The target was a PadR family transcriptional regulator from Acetobacter.

Target sequence: MAEPNLVQFRKGVLELCVLALLEHADAYGYEIANRLADAIDMGEGTIYPLMRRMQKEKVVVTYLVESPSGPPRKYYRLTEEGRQNLSRQKAAWTGFTRAVNAVLDAGQDGTS

Starting nanobody, numbered sequentially along the chain: EVQLVESGGGLVQAGGSLRLSCVASGIDISDDALAWYRQPPGNERDWVATIYEEELYYADSVKGRFTVSRDNAKNTLYLQMNSLEPEDTATYYCWDQDSNIWGQGTLVTVSS

The two are predicted to dock like this:
């Protein structure tokens, strides 16, 4: 069951999720869009503009790969800047989640 | 709003030529992977050609007869179709892979 506040949290980490997927292997655009759309319930209207911006900001590069039986597919690959961006965003996420959890836990401790 | 609008379709005799245009608005397509597809009457949509940067790819059925090109100053994708055959009869669509947006199509009819 999707919550309105969860949609906003998902938007805030969408780029981190794309970077994390690409850290493991290059992937084509449809695959990235489907994985995040299915898992996060975000429409293509959000995912495709993000990938275009990441390409323009040179966080990723793209290239076409021929398909044996159909059209070529556009693949995304992290650049060196993209890998450094991923590392920075992971560290920021770790610090942020620790801070948020500490605040949430302090509220519980106040009852004892 | 992002739109792709095809034009240039019509009725032509076998052996003739047509030039299709696809004009983009609301988005700059200069760096995009762009494609032409066609849907023959009563059939599924088939890939025709793709252009990305200087790379050109064609379906076997159109190689040597069709040429895809782009004019970035006009934000326009073209398909030059020569030596047309009745089997080329279809609605032709342009597709921007980077935004996953399709045009509405332009009808090409090739009479024998």
């Amino acid at each position: 069951m999707a919550e309105p506040n969860l949609v906003q949290f998902r938007k805030g980490v969408l780029e981190l999720c794309v970077l994390a997927l690409l850290e493991h292997a290059d992937a084509y655009g449809y695959e990235i869009a489907n994985r995040l759309a299915d898992a996060i319930d975000m429409g293509e209207g959000t995912i495709y503009p993000l990938m275009r911006r990441m390409q323009k900001e040179k966080v990723v590069v793209t290239y076409l790969v021929e398909s044996p039986s159909g059209p070529p597919r556009k693949y995304y690959r992290l650049t060196e800047e993209g890998r450094q961006n991923l590392s920075r965003q992971k560290a920021a996420w770790t610090g942020f989640t620790r801070a948020v959890n500490a605040v949430l836990d302090a509220g519980q401790d106040g009852t004892s | 709003e992002v739109q792709l609008v095809e034009s240039g379709g019509g009725l032509v005799q076998a052996g003739g030529s047509l030039r299709l245009s696809c004009v983009a608005s609301g988005i700059d397509i200069s760096d995009d992977a762009l494609a032409w597809y066609r849907q023959p009457p009563g059939n599924e949509r088939d890939w025709v050609a793709t252009i990305y940067e200087e790379e050109l790819y064609y379906a076997d059925s159109v190689k040597g007869r069709f040429t895809v090109s782009r004019d970035n100053a006009k934000n326009t994708l073209y398909l030059q179709m020569n030596s047309l055959e009745p089997e080329d009869t279809a609605t032709y669509y342009c597709w921007d892979q980077d935004s996953n947006i399709w045009g509405q199509g332009t009808l090409v009819t090739v009479s024998s």

All structures and binding effects described here were computed, and none should be taken as an experimental finding.

## Candidate 1: Y52I

Y52I replaced a CDR2 tyrosine of the binder that hydrogen-bonded to the target's T62 and packed against its L64 and K74. The predicted consequence for complex formation was a large loss. The variant could not be placed reliably on the target, so the cause remained uncertain, although a side chain branched close to the backbone may have suited this position poorly.

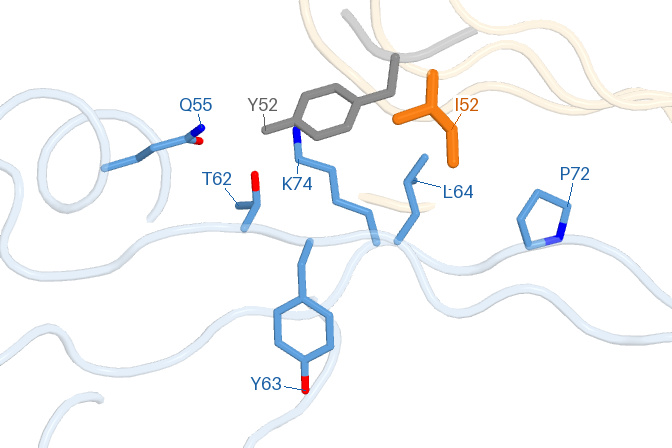
Y52I is shown near target residues Q55, T62, L64 and K74, with the old side chain gray, the new one orange and the target's residues blue. These views use one predicted model apiece and draw its polar contacts as dashes; the text follows the consensus of the predictions, so the two can differ.

## Candidate 2: Y57G and Q97E

Y57G removed a CDR2 ring that lay against the target's L64, E66 and P72, while Q97E altered a CDR3 glutamine that packed on target K74 and hydrogen-bonded to its backbone. The modelled interaction suffered. G57 made no lasting contact, and E97 kept the hydrogen bond without the packing. Reduced surface contact was a plausible cause, but the two mutations could not be separated.

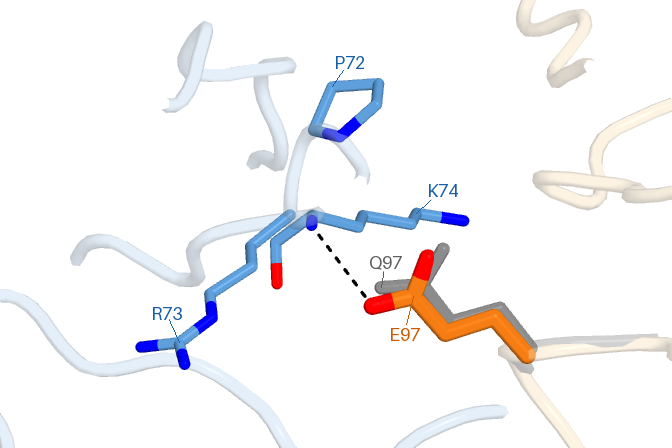
Q97E is shown with target residues P72, R73 and K74.

## Candidate 3: D98T

The binder's D98, in CDR3, rested against the target's K74 and formed a salt bridge with it. Benchmarked against the best design so far, still the starting sequence, D98T ranked lower for predicted binding. Threonine hydrogen-bonded to K74 and packed on target R52. Elsewhere in the binder, Q97 lost hold of K74 and Y52 gained a hydrogen bond to target Q55. A neutral hydroxyl was probably a poor substitute for a carboxylate between two basic residues.

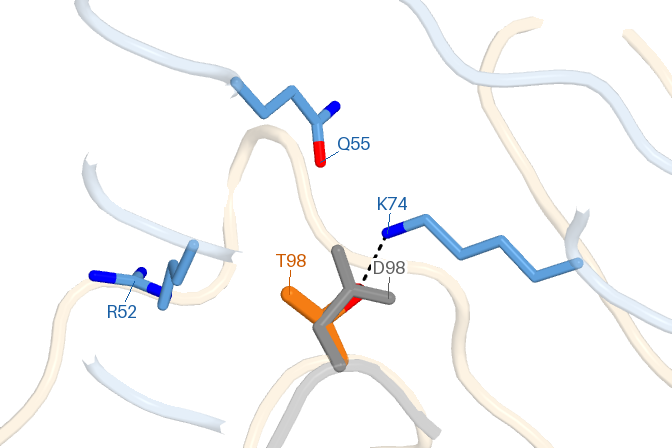
D98T is shown with target residues R52, Q55 and K74.

## Candidate 4: E54D and D98T

E54D shortened a CDR2 glutamate that had no persistent contact with the target, and D98T again removed the partner of target K74. The pair was predicted to reduce affinity sharply, and no dependable binding pose emerged. Because D98T alone had been less damaging, E54D appeared to add to the harm, for reasons the contacts did not reveal.

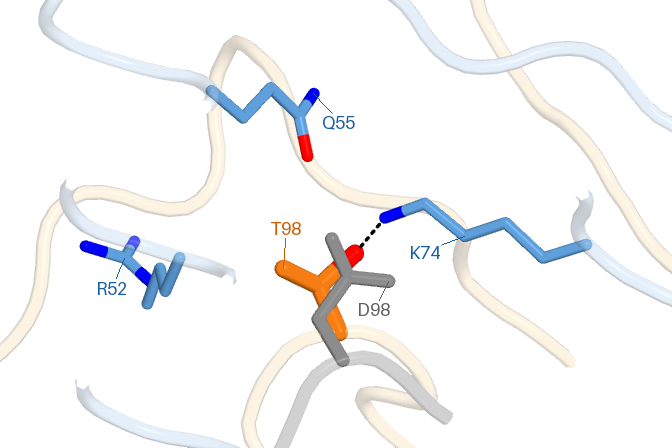
D98T, one of the two mutations, is shown with target residues R52, Q55 and K74.

## Candidate 5: S99V

The binder's S99, in CDR3, only grazed the target's Y48 and R52. With S99V introduced, predicted affinity was essentially conserved. Valine made the same marginal contacts, suggesting that it was too short to take advantage of either neighbour.

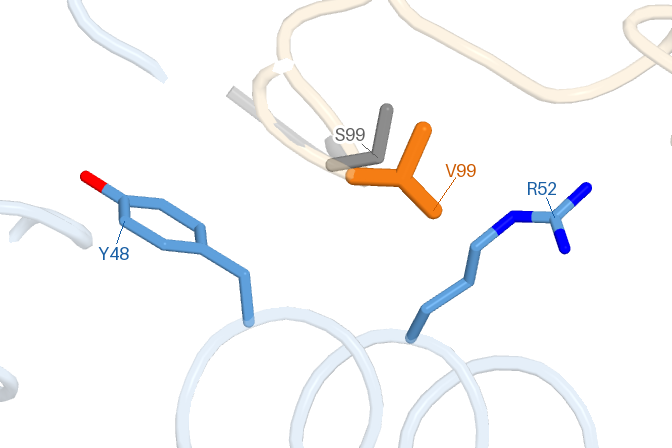
S99V is shown with target residues Y48 and R52.

## Candidate 6: E55Q and D98T

E55Q neutralized a CDR2 glutamate just within reach of the target's L64, and was combined with D98T at the salt bridge to target K74. The computed effect on complex formation was a loss. The new glutamine remained peripheral, T98 again touched target R52 and hydrogen-bonded to K74, and the binder's Q97 again released K74. The resemblance to candidate 3 suggested that D98T was sufficient to explain the result.

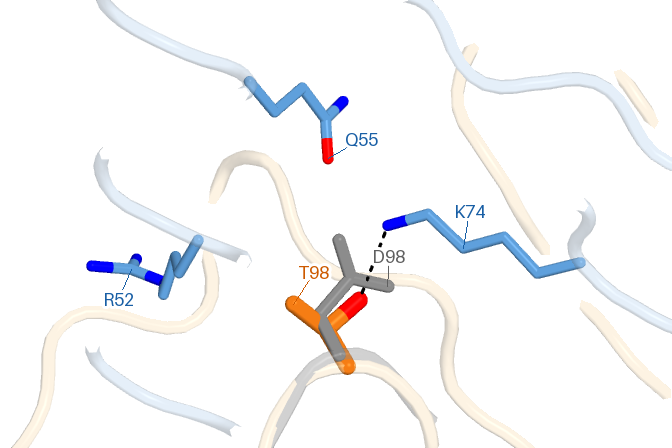
D98T, here paired with E55Q, is shown with target residues R52, Q55 and K74.

## Candidate 7: D32S and Y57R

D32S replaced a CDR1 aspartate that formed a salt bridge with the target's R52, and Y57R replaced the ring lying on target L64, E66 and P72. The predicted interaction was weakened. S32 hydrogen-bonded to R52, while R57 paired with E66 and kept P72 but left L64. The binder's D31 gained contacts with target K56 and K74, and its A33 with K74, whereas N100 lost a hydrogen bond to target E44. The new contacts apparently did not repay those surrendered, though neither mutation could be blamed individually.

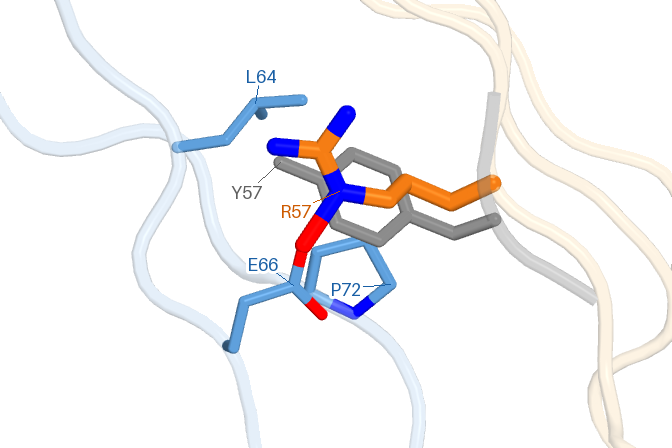
Y57R is shown with target residues L64, E66 and P72.

## Candidate 8: D31N

The binder's D31, in CDR1, brushed the target's Q55, K56 and K74. Against the best design so far, D31N ranked about equally for predicted binding. Asparagine stayed loosely near Q55 and K74 but no longer reached K56, so the charge had probably contributed little in this design.

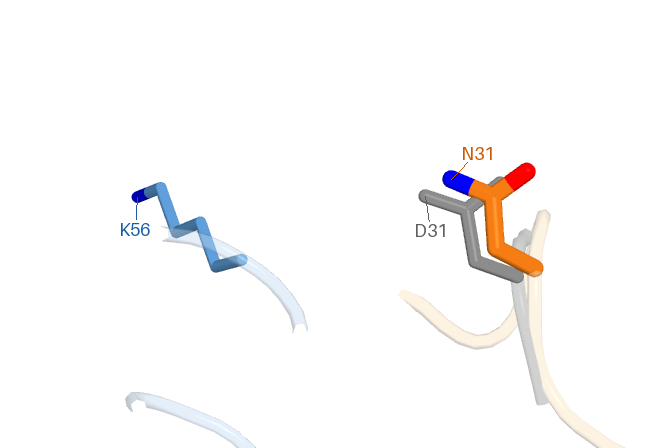
D31N is shown with target residue K56.

## Candidate 9: S99R

S99R placed a long, basic side chain where the binder's serine had scarcely met the target's Y48 and R52. In the modelled complex, this was an affinity-reducing change. R99 packed on R52, bringing like charges together, while the binder's I27 lost contact with R52 and its Q97 with target K74. Electrostatic repulsion was the likeliest explanation, since neutral valine had been tolerated.

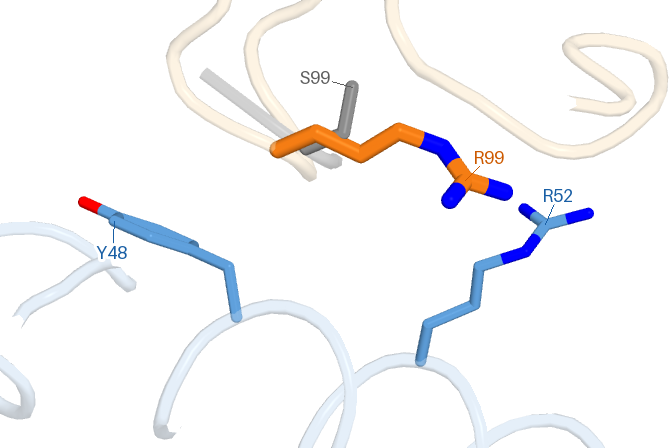
S99R is shown with target residues Y48 and R52.

## Candidate 10: E55Q

E55Q was next made alone, at the CDR2 position that skimmed the target's L64. It left the predicted affinity largely unchanged. Glutamine touched L64 just as lightly, which supported attributing the loss in candidate 6 to D98T.

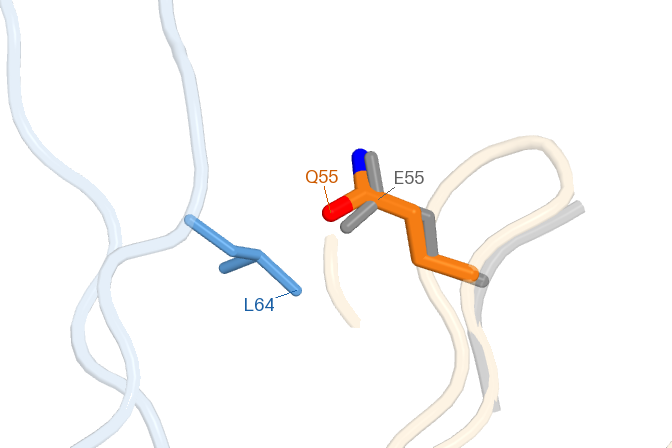
E55Q is shown with target residue L64.

## Candidate 11: N100Y

The binder's N100, in CDR3, hydrogen-bonded to the target's E44 and packed against its Y48. N100Y brought a predicted gain in complex formation and was carried forward in the new best design so far. Tyrosine retained both interactions and also packed on target E44 and G45. Elsewhere, binder D31 formed a salt bridge with target K56, binder Y52 hydrogen-bonded to target Q55, and binder Q97 released K74. The ring probably helped by covering more helical surface, where glycine leaves room, without sacrificing hydrogen bonding.

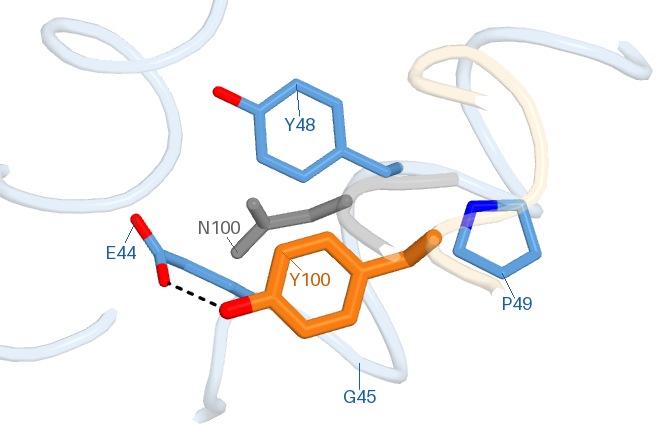
N100Y is shown with target residues E44, G45, Y48 and P49.

## Candidate 12: Y52D

In the N100Y background, the binder's Y52 hydrogen-bonded to the target's Q55 and T62 and lay against its L64. With Y52D, the modelled interaction was practically unaffected. Aspartate kept only the L64 contact, so the ring and its hydrogen bonds seemed dispensable here. The contacts did not explain why isoleucine had fared so much worse, and the two substitutions had been made in different backgrounds.

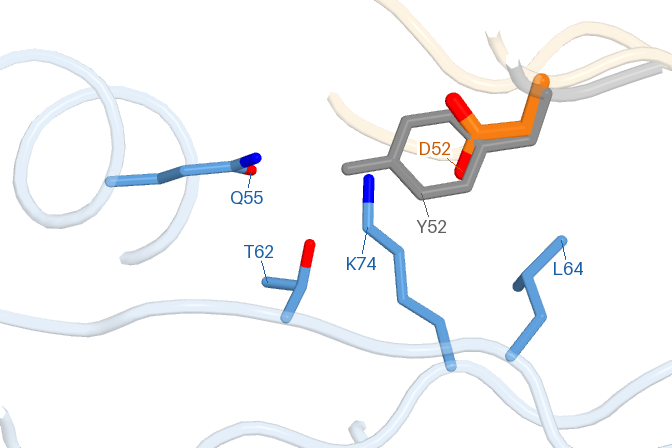
Y52D is shown with target residues Q55, T62, L64 and K74.

## Candidate 13: T50L and D98K

T50L enlarged a CDR2 residue that rested on the target's P72. D98K reversed the charge of the aspartate that paired with target K74 and now also packed on R52. The variant ranked far below the best design so far for predicted binding, and its position on the target could not be established. Lysine may have been repelled by both basic residues, but crowding by leucine could also have contributed.

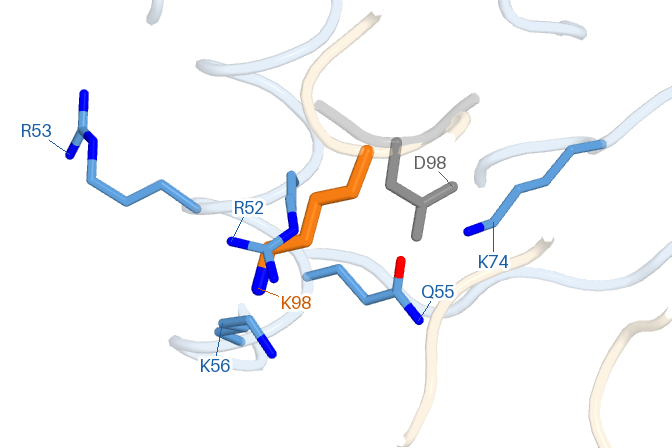
D98K is shown with the variant superimposed on the earlier design's pose, near target residues R52, R53, Q55, K56 and K74.

## Candidate 14: Y57I

Y57I exchanged the binder's ring over target L64, E66 and P72 for a smaller aliphatic side chain. The mutation was predicted to reduce affinity. Isoleucine touched the same residues, so contact partners alone did not account for the decline. A flat ring may have covered this patch better, particularly the proline, consistent with the losses in the double mutants carrying glycine or arginine here.

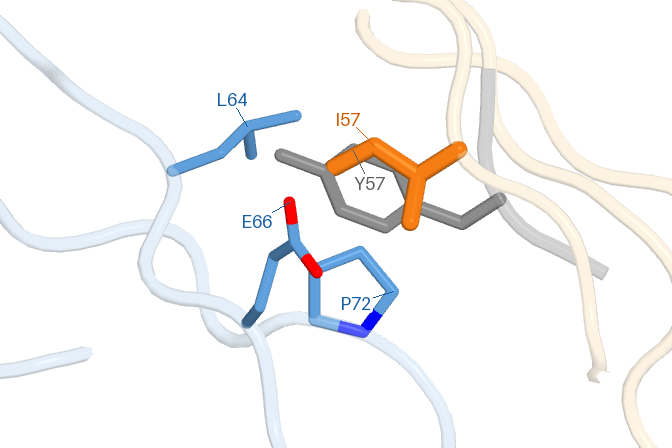
Y57I is shown with target residues L64, E66 and P72.

## Candidate 15: S99Q

The binder's S99 now made only glancing contact with the target's P49 and R52. Introducing S99Q improved the predicted affinity, and it joined N100Y in the best design so far. Glutamine packed on R52, although the binder's I27 lost its own contact with that residue. It seemed to supply the reach that valine lacked without the positive charge of arginine.

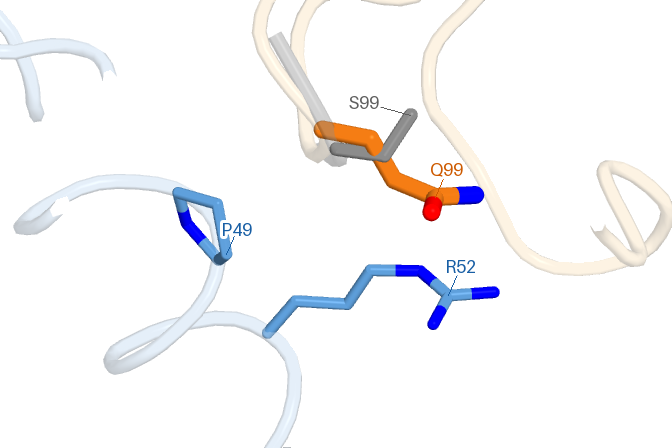
S99Q is shown with target residues P49 and R52.

## Candidate 16: D28Q

The binder's D28, in CDR1, hydrogen-bonded through its backbone to the target's R52. D28Q made no appreciable difference to predicted complex formation. The bond persisted, as would be expected of a main-chain interaction. The binder's D98 stopped packing on target K74, at no evident cost.

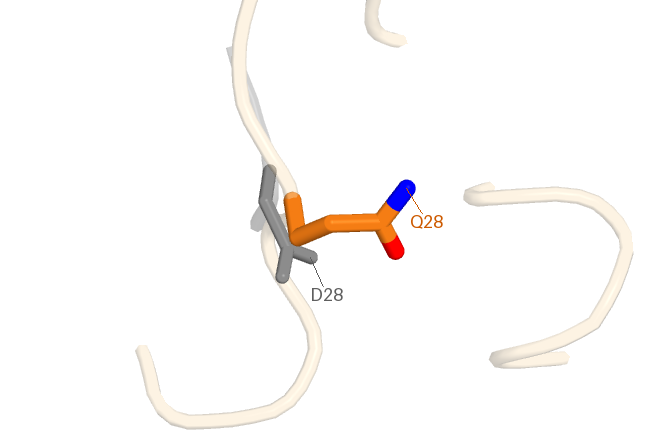
D28Q is shown with no target residue near enough to be drawn.

## Candidate 17: A33W and Q99W

A33W enlarged a CDR1 alanine that hardly reached the target's K74, and Q99W replaced the glutamine lying on target R52. The predicted interaction benefited, and both mutations were kept. W33 packed on target P71, P72 and K74 and hydrogen-bonded to the P72 backbone, while W99 covered P49 as well as R52. The binder's E55 settled against target L64 and its Q97 against Y48, whereas D31 lost its salt bridge to K56 and D98 its packing on K74. Broad indole rings probably suited the prolines and long basic side chains, but their separate contributions were unknown.

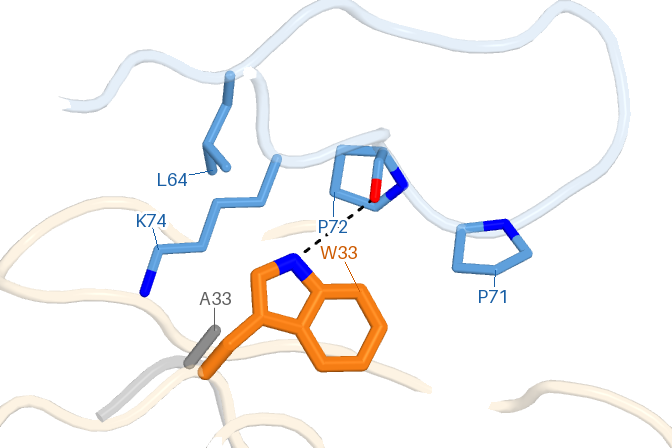
A33W is shown with target residues L64, P71, P72 and K74.

## The final design and the target's preferences

The best design overall carried A33W, S99W (by way of glutamine) and N100Y. It had a confidently modelled interface and ranked far above the starting nanobody for predicted binding.

Final sequence: EVQLVESGGGLVQAGGSLRLSCVASGIDISDDWLAWYRQPPGNERDWVATIYEEELYYADSVKGRFTVSRDNAKNTLYLQMNSLEPEDTATYYCWDQDWYIWGQGTLVTVSS

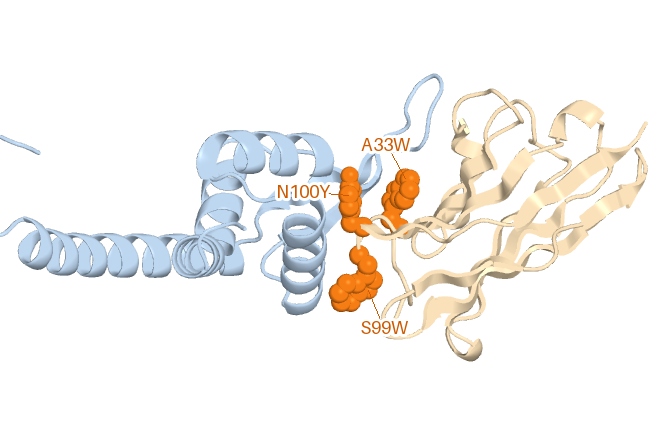
The final complex is shown with the target pale blue, the binder pale orange and the side chains that differ from the start as orange spheres.

The predictions favored aromatic coverage of two regions of the target. On its helical surface, binder Y100 covered E44, G45 and Y48, while position 99 did best with a long, uncharged side chain reaching R52. Around the target's G70–P72 loop and neighbouring strands, binder W33, W47, T50 and Y57 supplied packing, with tyrosine preferred to isoleucine at 57. The tryptophans at 33 and 99 were supported only as a pair, and framework W47 was never varied.

The predictions also favored keeping an acid at binder position 98 to pair with target K74 and, less certainly, at 32 to pair with R52. They argued against positive charge near those residues, most clearly at binder position 99, against isoleucine at 52 and, tentatively, against E54D. Binder positions 28, 31 and 55 tolerated neutral amides and 52 tolerated aspartate, but none of those changes improved predicted binding.